Designing a minibinder against a YokE-like PH domain

The target is a YokE-like PH domain-containing protein from Erysipelotrichales.

Target sequence: MKEEQIKDILLKHKIDYTKNSTIWGTIIPSISAYENGLGEVMHVMKDHILHFNSKGIAIIAVDDMLGIPREKQLVFINKSDIHGIKIRMRRTKFILSIQTNRGLIEYKIRKSILGAPWHKENLSYLLLQTV

Starting binder: MVSEEEFVEKIAKRLQEGKVKLTVEKKGKTADITIKPNKEDNEIVIELERTNEEAIKILELIIKYMEKNGEDKEKLKEVKKILEKLKKEVKKEQ

The two are predicted to dock like this:
Amino acid sequence: MKEEQIKDILLKHKIDYTKNSTIWGTIIPSISAYENGLGEVMHVMKDHILHFNSKGIAIIAVDDMLGIPREKQLVFINKSDIHGIKIRMRRTKFILSIQTNRGLIEYKIRKSILGAPWHKENLSYLLLQTV
Amino acid sequence: MVSEEEFVEKIAKRLQEGKVKLTVEKKGKTADITIKPNKEDNEIVIELERTNEEAIKILELIIKYMEKNGEDKEKLKEVKKILEKLKKEVKKEQ
Repeated sequence: MKEEQIKDILLKHKIDYTKNSTIWGTIIPSISAYENGLGEVMHVMKDHILHFNSKGIAIIAVDDMLGIPREKQLVFINKSDIHGIKIRMRRTKFILSIQTNRGLIEYKIRKSILGAPWHKENLSYLLLQTV
Repeated sequence: MVSEEEFVEKIAKRLQEGKVKLTVEKKGKTADITIKPNKEDNEIVIELERTNEEAIKILELIIKYMEKNGEDKEKLKEVKKILEKLKKEVKKEQ
């Protein structure tokens, strides 16, 4: 999967693309994820692309069988609905927690993703810019 | 991938600049080091979960960088107190 594919989908949906702000996460299922528009298909396709920009977070499901982002499975969470974002750094994996008006959305974040080399670089960049 | 030392150096700089706040909470054999930006809206909070021994080493490295790079003795004193508190809590459980 190429980061350019993700950029093209975002731009097609008029979502601003921010450099080094795209990571890969595995959703931790919750009712709050459904309340934020992550429906049944996005719970079956457990791997998601998360893109952070100045207006919020774009979330795109990954089709594991095709190794492509699924344009029809895109959700945008507005910054106005986000109360906080936390990254809990464990030695082998991270937990991303997004606190929203409609509850907590969580992702398991691996340090690297096979077939998505941009993930490791972008995650490192995000951590350095956040502090 | 950024090294832990690079990450810790950035934290120390941000502490000296007064742009982040550091807290530590011991949870048995582990400790959580929390880095929170002082600006409120939609800021990402970083939480490092480490063994008590690793957390002590991280705090010592933060202090080392703060001593090298900054003049804010109040901020440095705060971090030193956090370190001493963690060390005392670790000793109590032996």

Every structure and every effect on binding described here comes from computer prediction, with nothing measured.

The first candidate makes two mutations in the binder's third strand, Ile46→Val and Arg50→Gln. In the starting design, our reference, Ile46 rests against the target's Ile87, Met89 and Thr130, and Arg50 hydrogen-bonds to the backbone of Met89. The pair ranks far worse, so the reference stays. Val46 gives up Ile87 and picks up Val131, while Gln50 holds no lasting contact. A smaller side chain may underfill this hydrophobic patch, though the two effects cannot be separated.

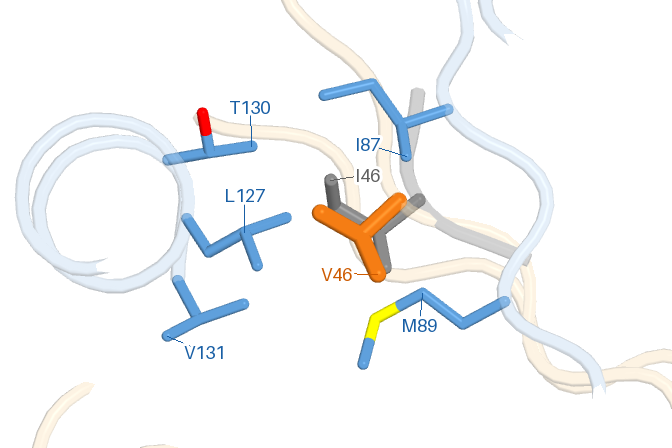
Ile46→Val beside the target's Ile87, Met89 and Thr130, with the old side chain gray, the new one orange and target residues blue. Only one of the repeated predictions is pictured each time, with dashes for its possible hydrogen bonds; some don't hold up in repeat predictions, and the text doesn't count them.

On the same binder strand, Leu48→Asn replaces a residue that only grazes the target's Met89. Predicted affinity falls sharply, and the mutation is dropped. No reliable bound structure emerges. So light a contact hardly explains the loss; perhaps the leucine supports the binder's own fold in a way a polar amide cannot.

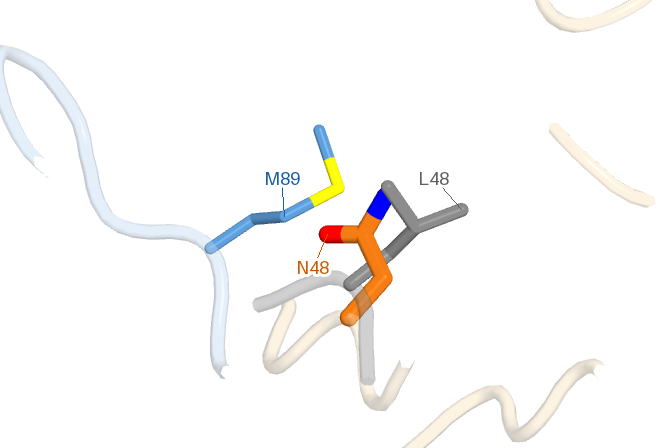
Leu48→Asn near the target's Met89.

Next, Lys10→Ser in the binder's first helix accompanies Arg50→Glu. Lys10 hydrogen-bonds to the backbone of the target's Leu128 and lies against Val131, and Arg50 bonds to Met89. This candidate scores below the reference. Ser10 just brushes Leu128, Glu50 has no steady partner, and the binder's Val2 loses its backbone bond to the target's Ser124. Those lost bonds may add up, but neither mutation is tested alone.

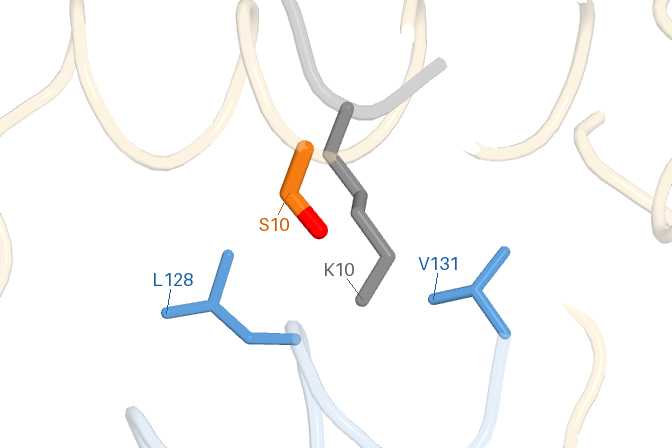
Lys10→Ser with the target's Leu128 and Val131.

Arg14→Leu, in the first helix, comes with Leu48→Met. Arg14 leans on the target's terminal Val131 and hydrogen-bonds to its backbone, while Leu48 skims Met89. The candidate ranks about level, and the reference is unchanged. Leu14 keeps the packing without the bond, and Met48 settles against Met89. Nonpolar contact may make up for the missing bond, and methionine preserves the greasy character of position 48.

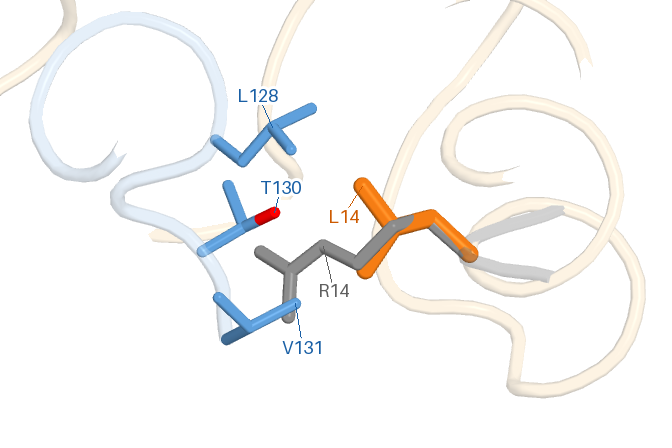
Arg14→Leu near the target's Leu128, Thr130 and Val131, with the old binder laid onto the new pose.

Now consider Ile46→Tyr, at the binder position that touches the target's Ile87, Met89 and Thr130. Predicted affinity rises, and this candidate becomes the reference. Tyr46 keeps those neighbors, reaches Leu127 and Val131, and hydrogen-bonds to Thr130 and the backbone of Val131. The gain belongs to this mutation alone. The ring probably fills the space between the target's strand and its terminal helix, with the hydroxyl finding polar partners at the rim.

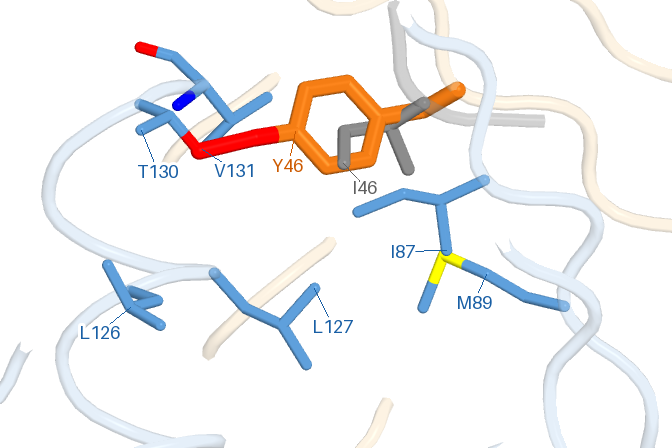
Ile46→Tyr among the target's Ile87, Met89, Leu127, Thr130 and Val131.

With Tyr46 in place, the binder takes Lys10→Ile and Asn42→Asp. Lys10 contacts the target's Leu128 and Val131, and Asn42, in a loop, is only lightly in touch with Lys79. The candidate is predicted to bind far worse and is set aside. Its pose is too uncertain to show why. An acid near Lys79 might look attractive, but any benefit is invisible in this pairing.

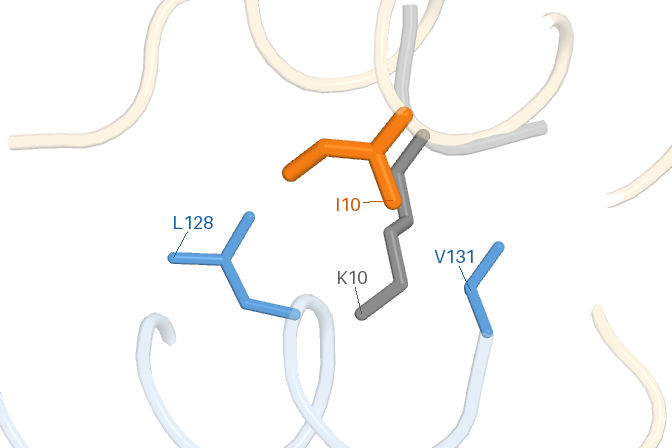
Lys10→Ile near the target's Leu128 and Val131.

Arg14→Ala trims the binder side chain that packs against and bonds to the target's Val131. It ranks worse, so Arg14 stays. Alanine scarcely reaches Val131, and the binder's Lys10 and Tyr46 lose their bonds to the backbones of Leu128 and Val131, although Tyr46 finds that of Leu126. Since leucine was tolerated earlier, position 14 seems to need some hold on the target's tail, whether nonpolar or polar.

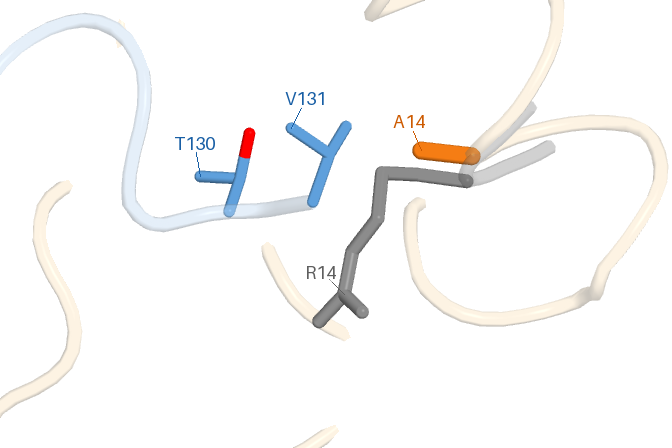
Arg14→Ala beside the target's Thr130 and Val131.

The next candidate combines Tyr46→Ile with Arg50→Val. The binder's Tyr46 spans the target's patch from Ile87 to Val131, and Arg50 bonds to the backbone of Met89. It scores far below the reference. Ile46 now touches only Leu127 and Thr130, and Val50 makes no stable contact. Undoing the tyrosine probably accounts for part of the fall, and the valine may add to it.

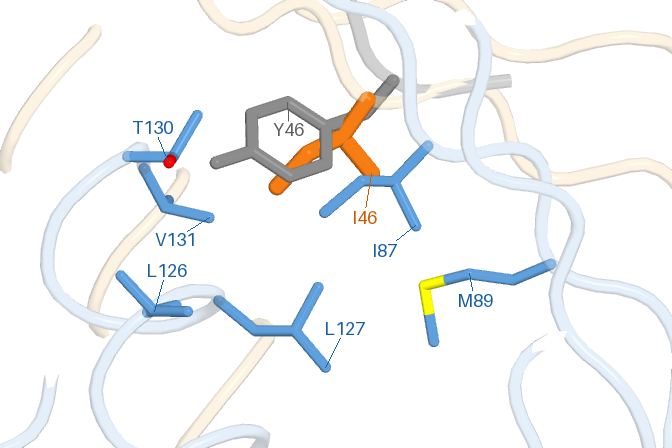
Tyr46→Ile among the target's Ile87, Met89, Leu127, Thr130 and Val131.

Val45→Ala and Tyr46→Lys alter neighbors on the binder strand. Val45 pairs its backbone with the target's Ile85 and Ile87 and touches Lys86, while Tyr46 occupies the hydrophobic patch. Predicted affinity falls, and neither is kept. Ala45 retains the valine's contacts, as backbone pairing depends little on the side chain. Lys46 still reaches Leu127 and Val131 and bonds to Thr130, but leaves Ile87 and Met89. That suggests a slender, charged chain is a poor substitute for the ring.

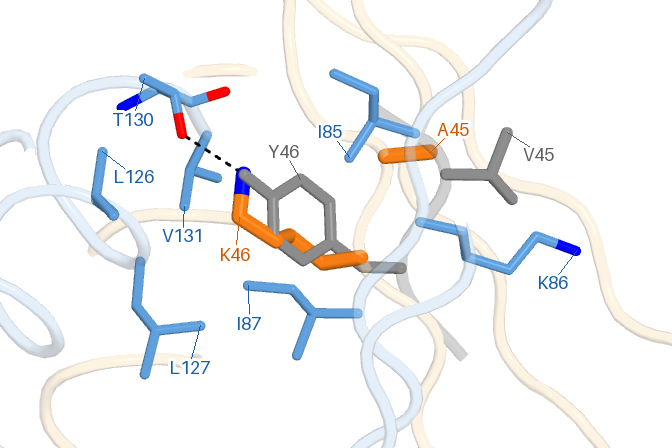
Tyr46→Lys and Val45→Ala with the target's Ile85, Lys86, Ile87, Leu127 and Thr130.

Back in the binder's first helix, we have Phe7→Ile and Lys10→Met. Phe7 nestles against the target's Met89, Leu127 and Val131, and Lys10 contacts Leu128 and Val131. This one ranks far worse than the reference. Both new residues pack only against Leu128, and the binder's Arg14 and Tyr46 lose hydrogen bonds to the target's tail. Phe7 may be a second aromatic anchor, though the change at position 10 could share the blame.

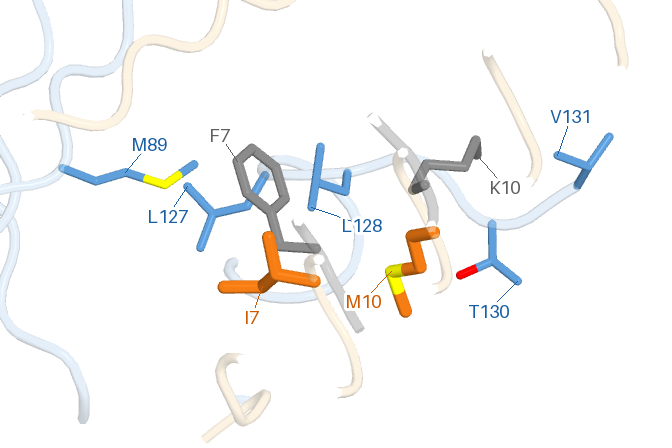
Phe7→Ile and Lys10→Met near the target's Met89, Leu127, Leu128 and Val131.

Lys36→Thr, in the binder's second strand, arrives with Glu47→Val in the third. Lys36 has no regular contact with the target. Glu47 forms a salt bridge with the target's Lys86, lies against Arg88, and pairs its backbone with Ile87 and Met89. The candidate scores far above the reference and replaces it, carrying both mutations forward. Val47 keeps the backbone pairing and packs against Lys86 and Arg88, while the binder's Asp32 gains a salt bridge to Arg88. Thr36 stays off the interface. Valine and threonine both favor strands, so they may steady the binder's sheet, but the credit cannot be divided.

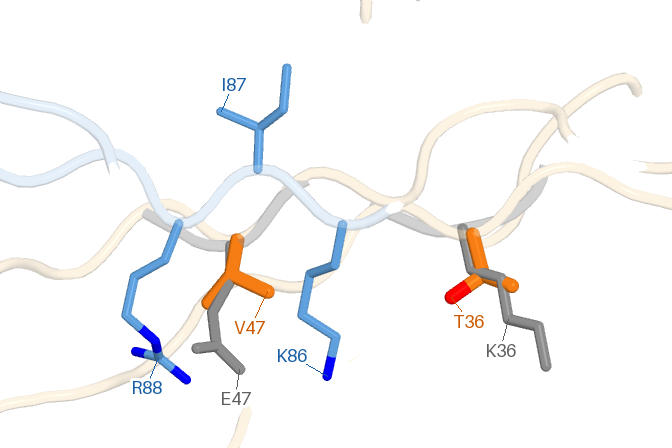
Glu47→Val and Lys36→Thr, with the target's Lys86, Ile87 and Arg88.

Arg14→Trp and Arg50→Asp replace the binder arginines that bond to the backbones of the target's Val131 and Met89, respectively. Predicted affinity falls steeply, leaving the reference in place. Trp14 merely skims the stretch from Leu127 to Thr130, Asp50 hardly meets Arg91, and the binder's Phe7 loses Val131. The bulky indole may displace the target's tail, though the aspartate could also be costly.

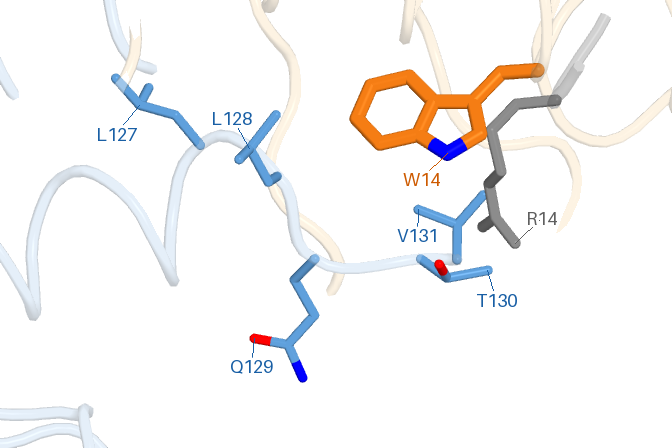
Arg14→Trp alongside the target's Leu127 through Val131.

Then come Tyr46→Leu and Arg50→Phe, changing the binder's ring in the hydrophobic patch and its link to the backbone of the target's Met89. The candidate is predicted to bind worse and is not adopted. Leu46 touches Ile87 alone, and Phe50 finds no lasting partner. Leucine lacks both the reach and the hydroxyl of tyrosine, which plausibly explains the decline.

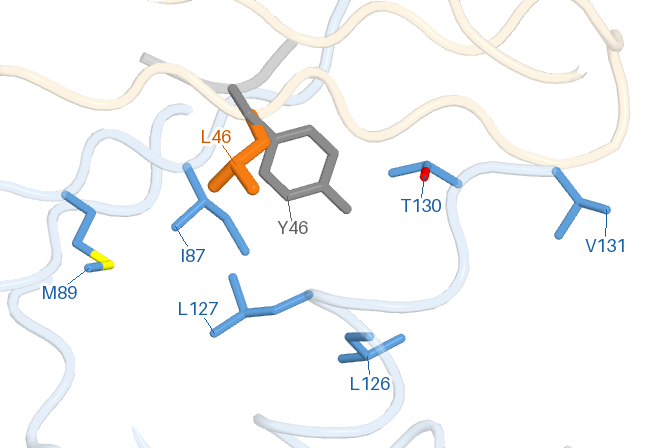
Tyr46→Leu among the target's Ile87, Met89, Leu127, Thr130 and Val131.

Arg50→Tyr now changes that binder position by itself, again removing the side chain that bonds to the target's Met89. The ranking is essentially unchanged, and the reference keeps Arg50. Tyr50 has no steady contact, so the arginine's bond appears dispensable. That points toward the partner mutations in the earlier pairs, although other residues at position 50 need not be as harmless as tyrosine.

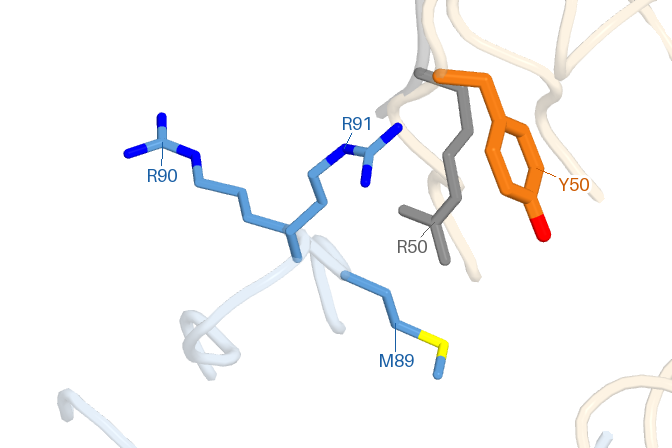
Arg50→Tyr near the target's Met89, Arg90 and Arg91.

Lys10→Ser returns, this time with Glu49→Leu in the binder's third strand. Lys10 contacts the target's Leu128 and Val131; Glu49 forms salt bridges with Arg88 and Arg90 and pairs its backbone with Met89. The candidate scores about the same as the reference, which stands. Ser10 here bonds to the backbone of Leu128, and Leu49 keeps the strand pairing while packing against Met89 and Arg90. Nonpolar contact may compensate for the lost salt bridges.

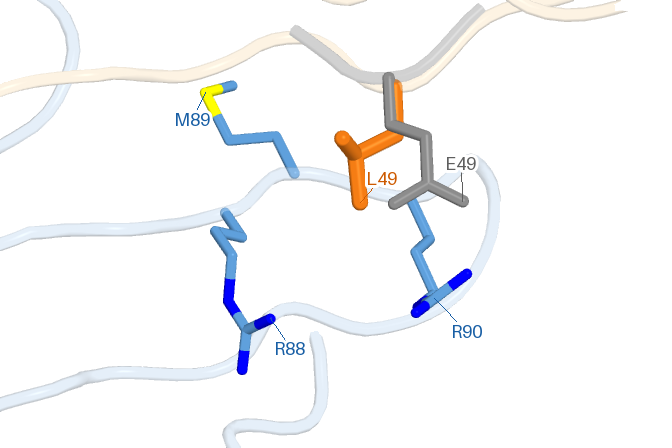
Glu49→Leu beside the target's Arg88, Met89 and Arg90.

Arg14→Asn is paired with Glu43→Pro, in the loop before the binder's third strand. Arg14 packs against and bonds to the target's Val131, while Glu43 only brushes Ile85. This candidate ranks better and becomes the reference, with both mutations. Asn14 preserves the bond to the backbone of Val131, and Pro43 remains at the fringe of Ile85. With no new contact, the interface does not explain the gain. Proline may stiffen the loop, or the shorter asparagine may bond with less loss of freedom.

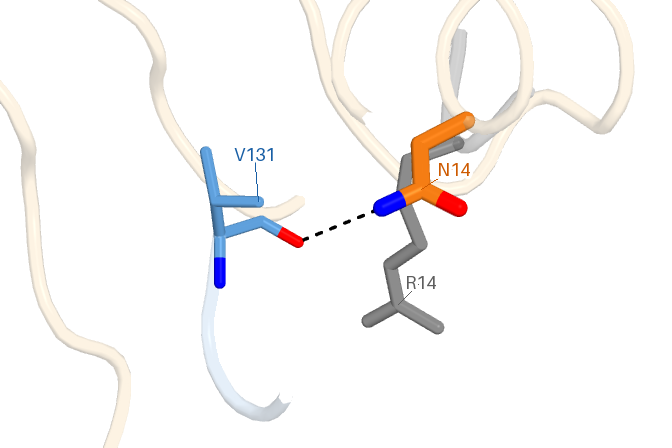
Arg14→Asn next to the target's Val131.

Glu6→Asp and Ile44→Leu are both chemically conservative. The binder's Glu6, in the first helix, grazes the target's Leu128, and Ile44, in the third strand, sits against Ile85, Ile87 and Thr130. The candidate scores far below the reference and is discarded. Asp6 loses touch with the target, yet Leu44 keeps the same partners, and the binder's Pro43 even gains a backbone bond to Ile85. Tyr46 slips off Met89, but the contacts say little about so large a fall. Aspartate suits helices less than glutamate, and leucine suits strands less than isoleucine, so either could unsettle the binder.

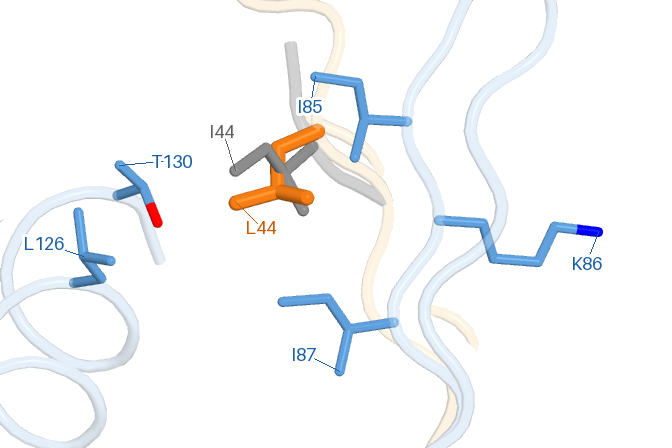
Ile44→Leu among the target's Ile85, Ile87 and Thr130.

The best design overall carries Arg14→Asn, Lys36→Thr, Glu43→Pro, Ile46→Tyr and Glu47→Val. It ranks far better than the start, and its interface is predicted with confidence.

Final binder: MVSEEEFVEKIAKNLQEGKVKLTVEKKGKTADITITPNKEDNPIVYVLERTNEEAIKILELIIKYMEKNGEDKEKLKEVKKILEKLKKEVKKEQ

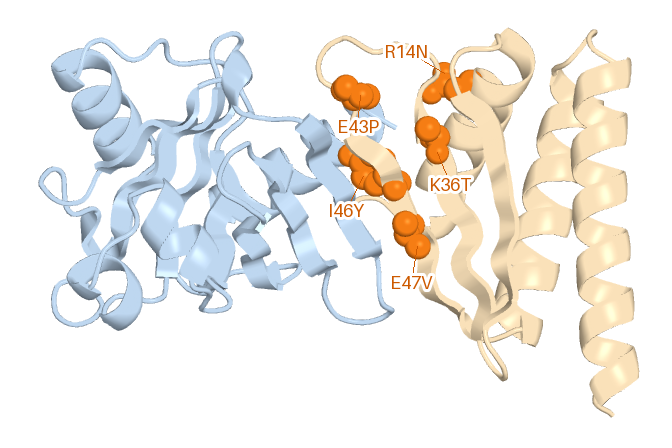
The final complex, with the target pale blue, the binder pale orange and side chains that differ from the start as orange spheres.

So what does this target want? The predictions favor a binder strand whose positions 45, 47 and 49 pair backbone to backbone with the target's Ile85, Ile87 and Met89. Beside that pairing, they favor tyrosine at binder position 46, covering the target's Ile87, Met89, Leu127 and Val131 and bonding to Thr130. The binder's Phe7 and Ile44 flank it and seem worth keeping, while Met1 and Val2 lie along the target's terminal helix.

Binder position 14 fares best with a side chain that holds the target's Val131, and the top design uses asparagine. Over the target's basic Lys86, Arg88 and Arg90, individual salt bridges appear negotiable: valine serves at binder position 47, with Asp32 and Glu49 supplying charge nearby, and leucine is tolerated at 49. Position 48 should stay hydrophobic, while 50 accepts arginine or tyrosine.

The predictions argue against smaller or non-aromatic residues at binder position 46, asparagine at 48 and alanine at 14. Tryptophan at 14, isoleucine at 7, isoleucine or methionine at 10, and the conservative swaps at 6 and 44 also call for caution, although each was seen only alongside another mutation.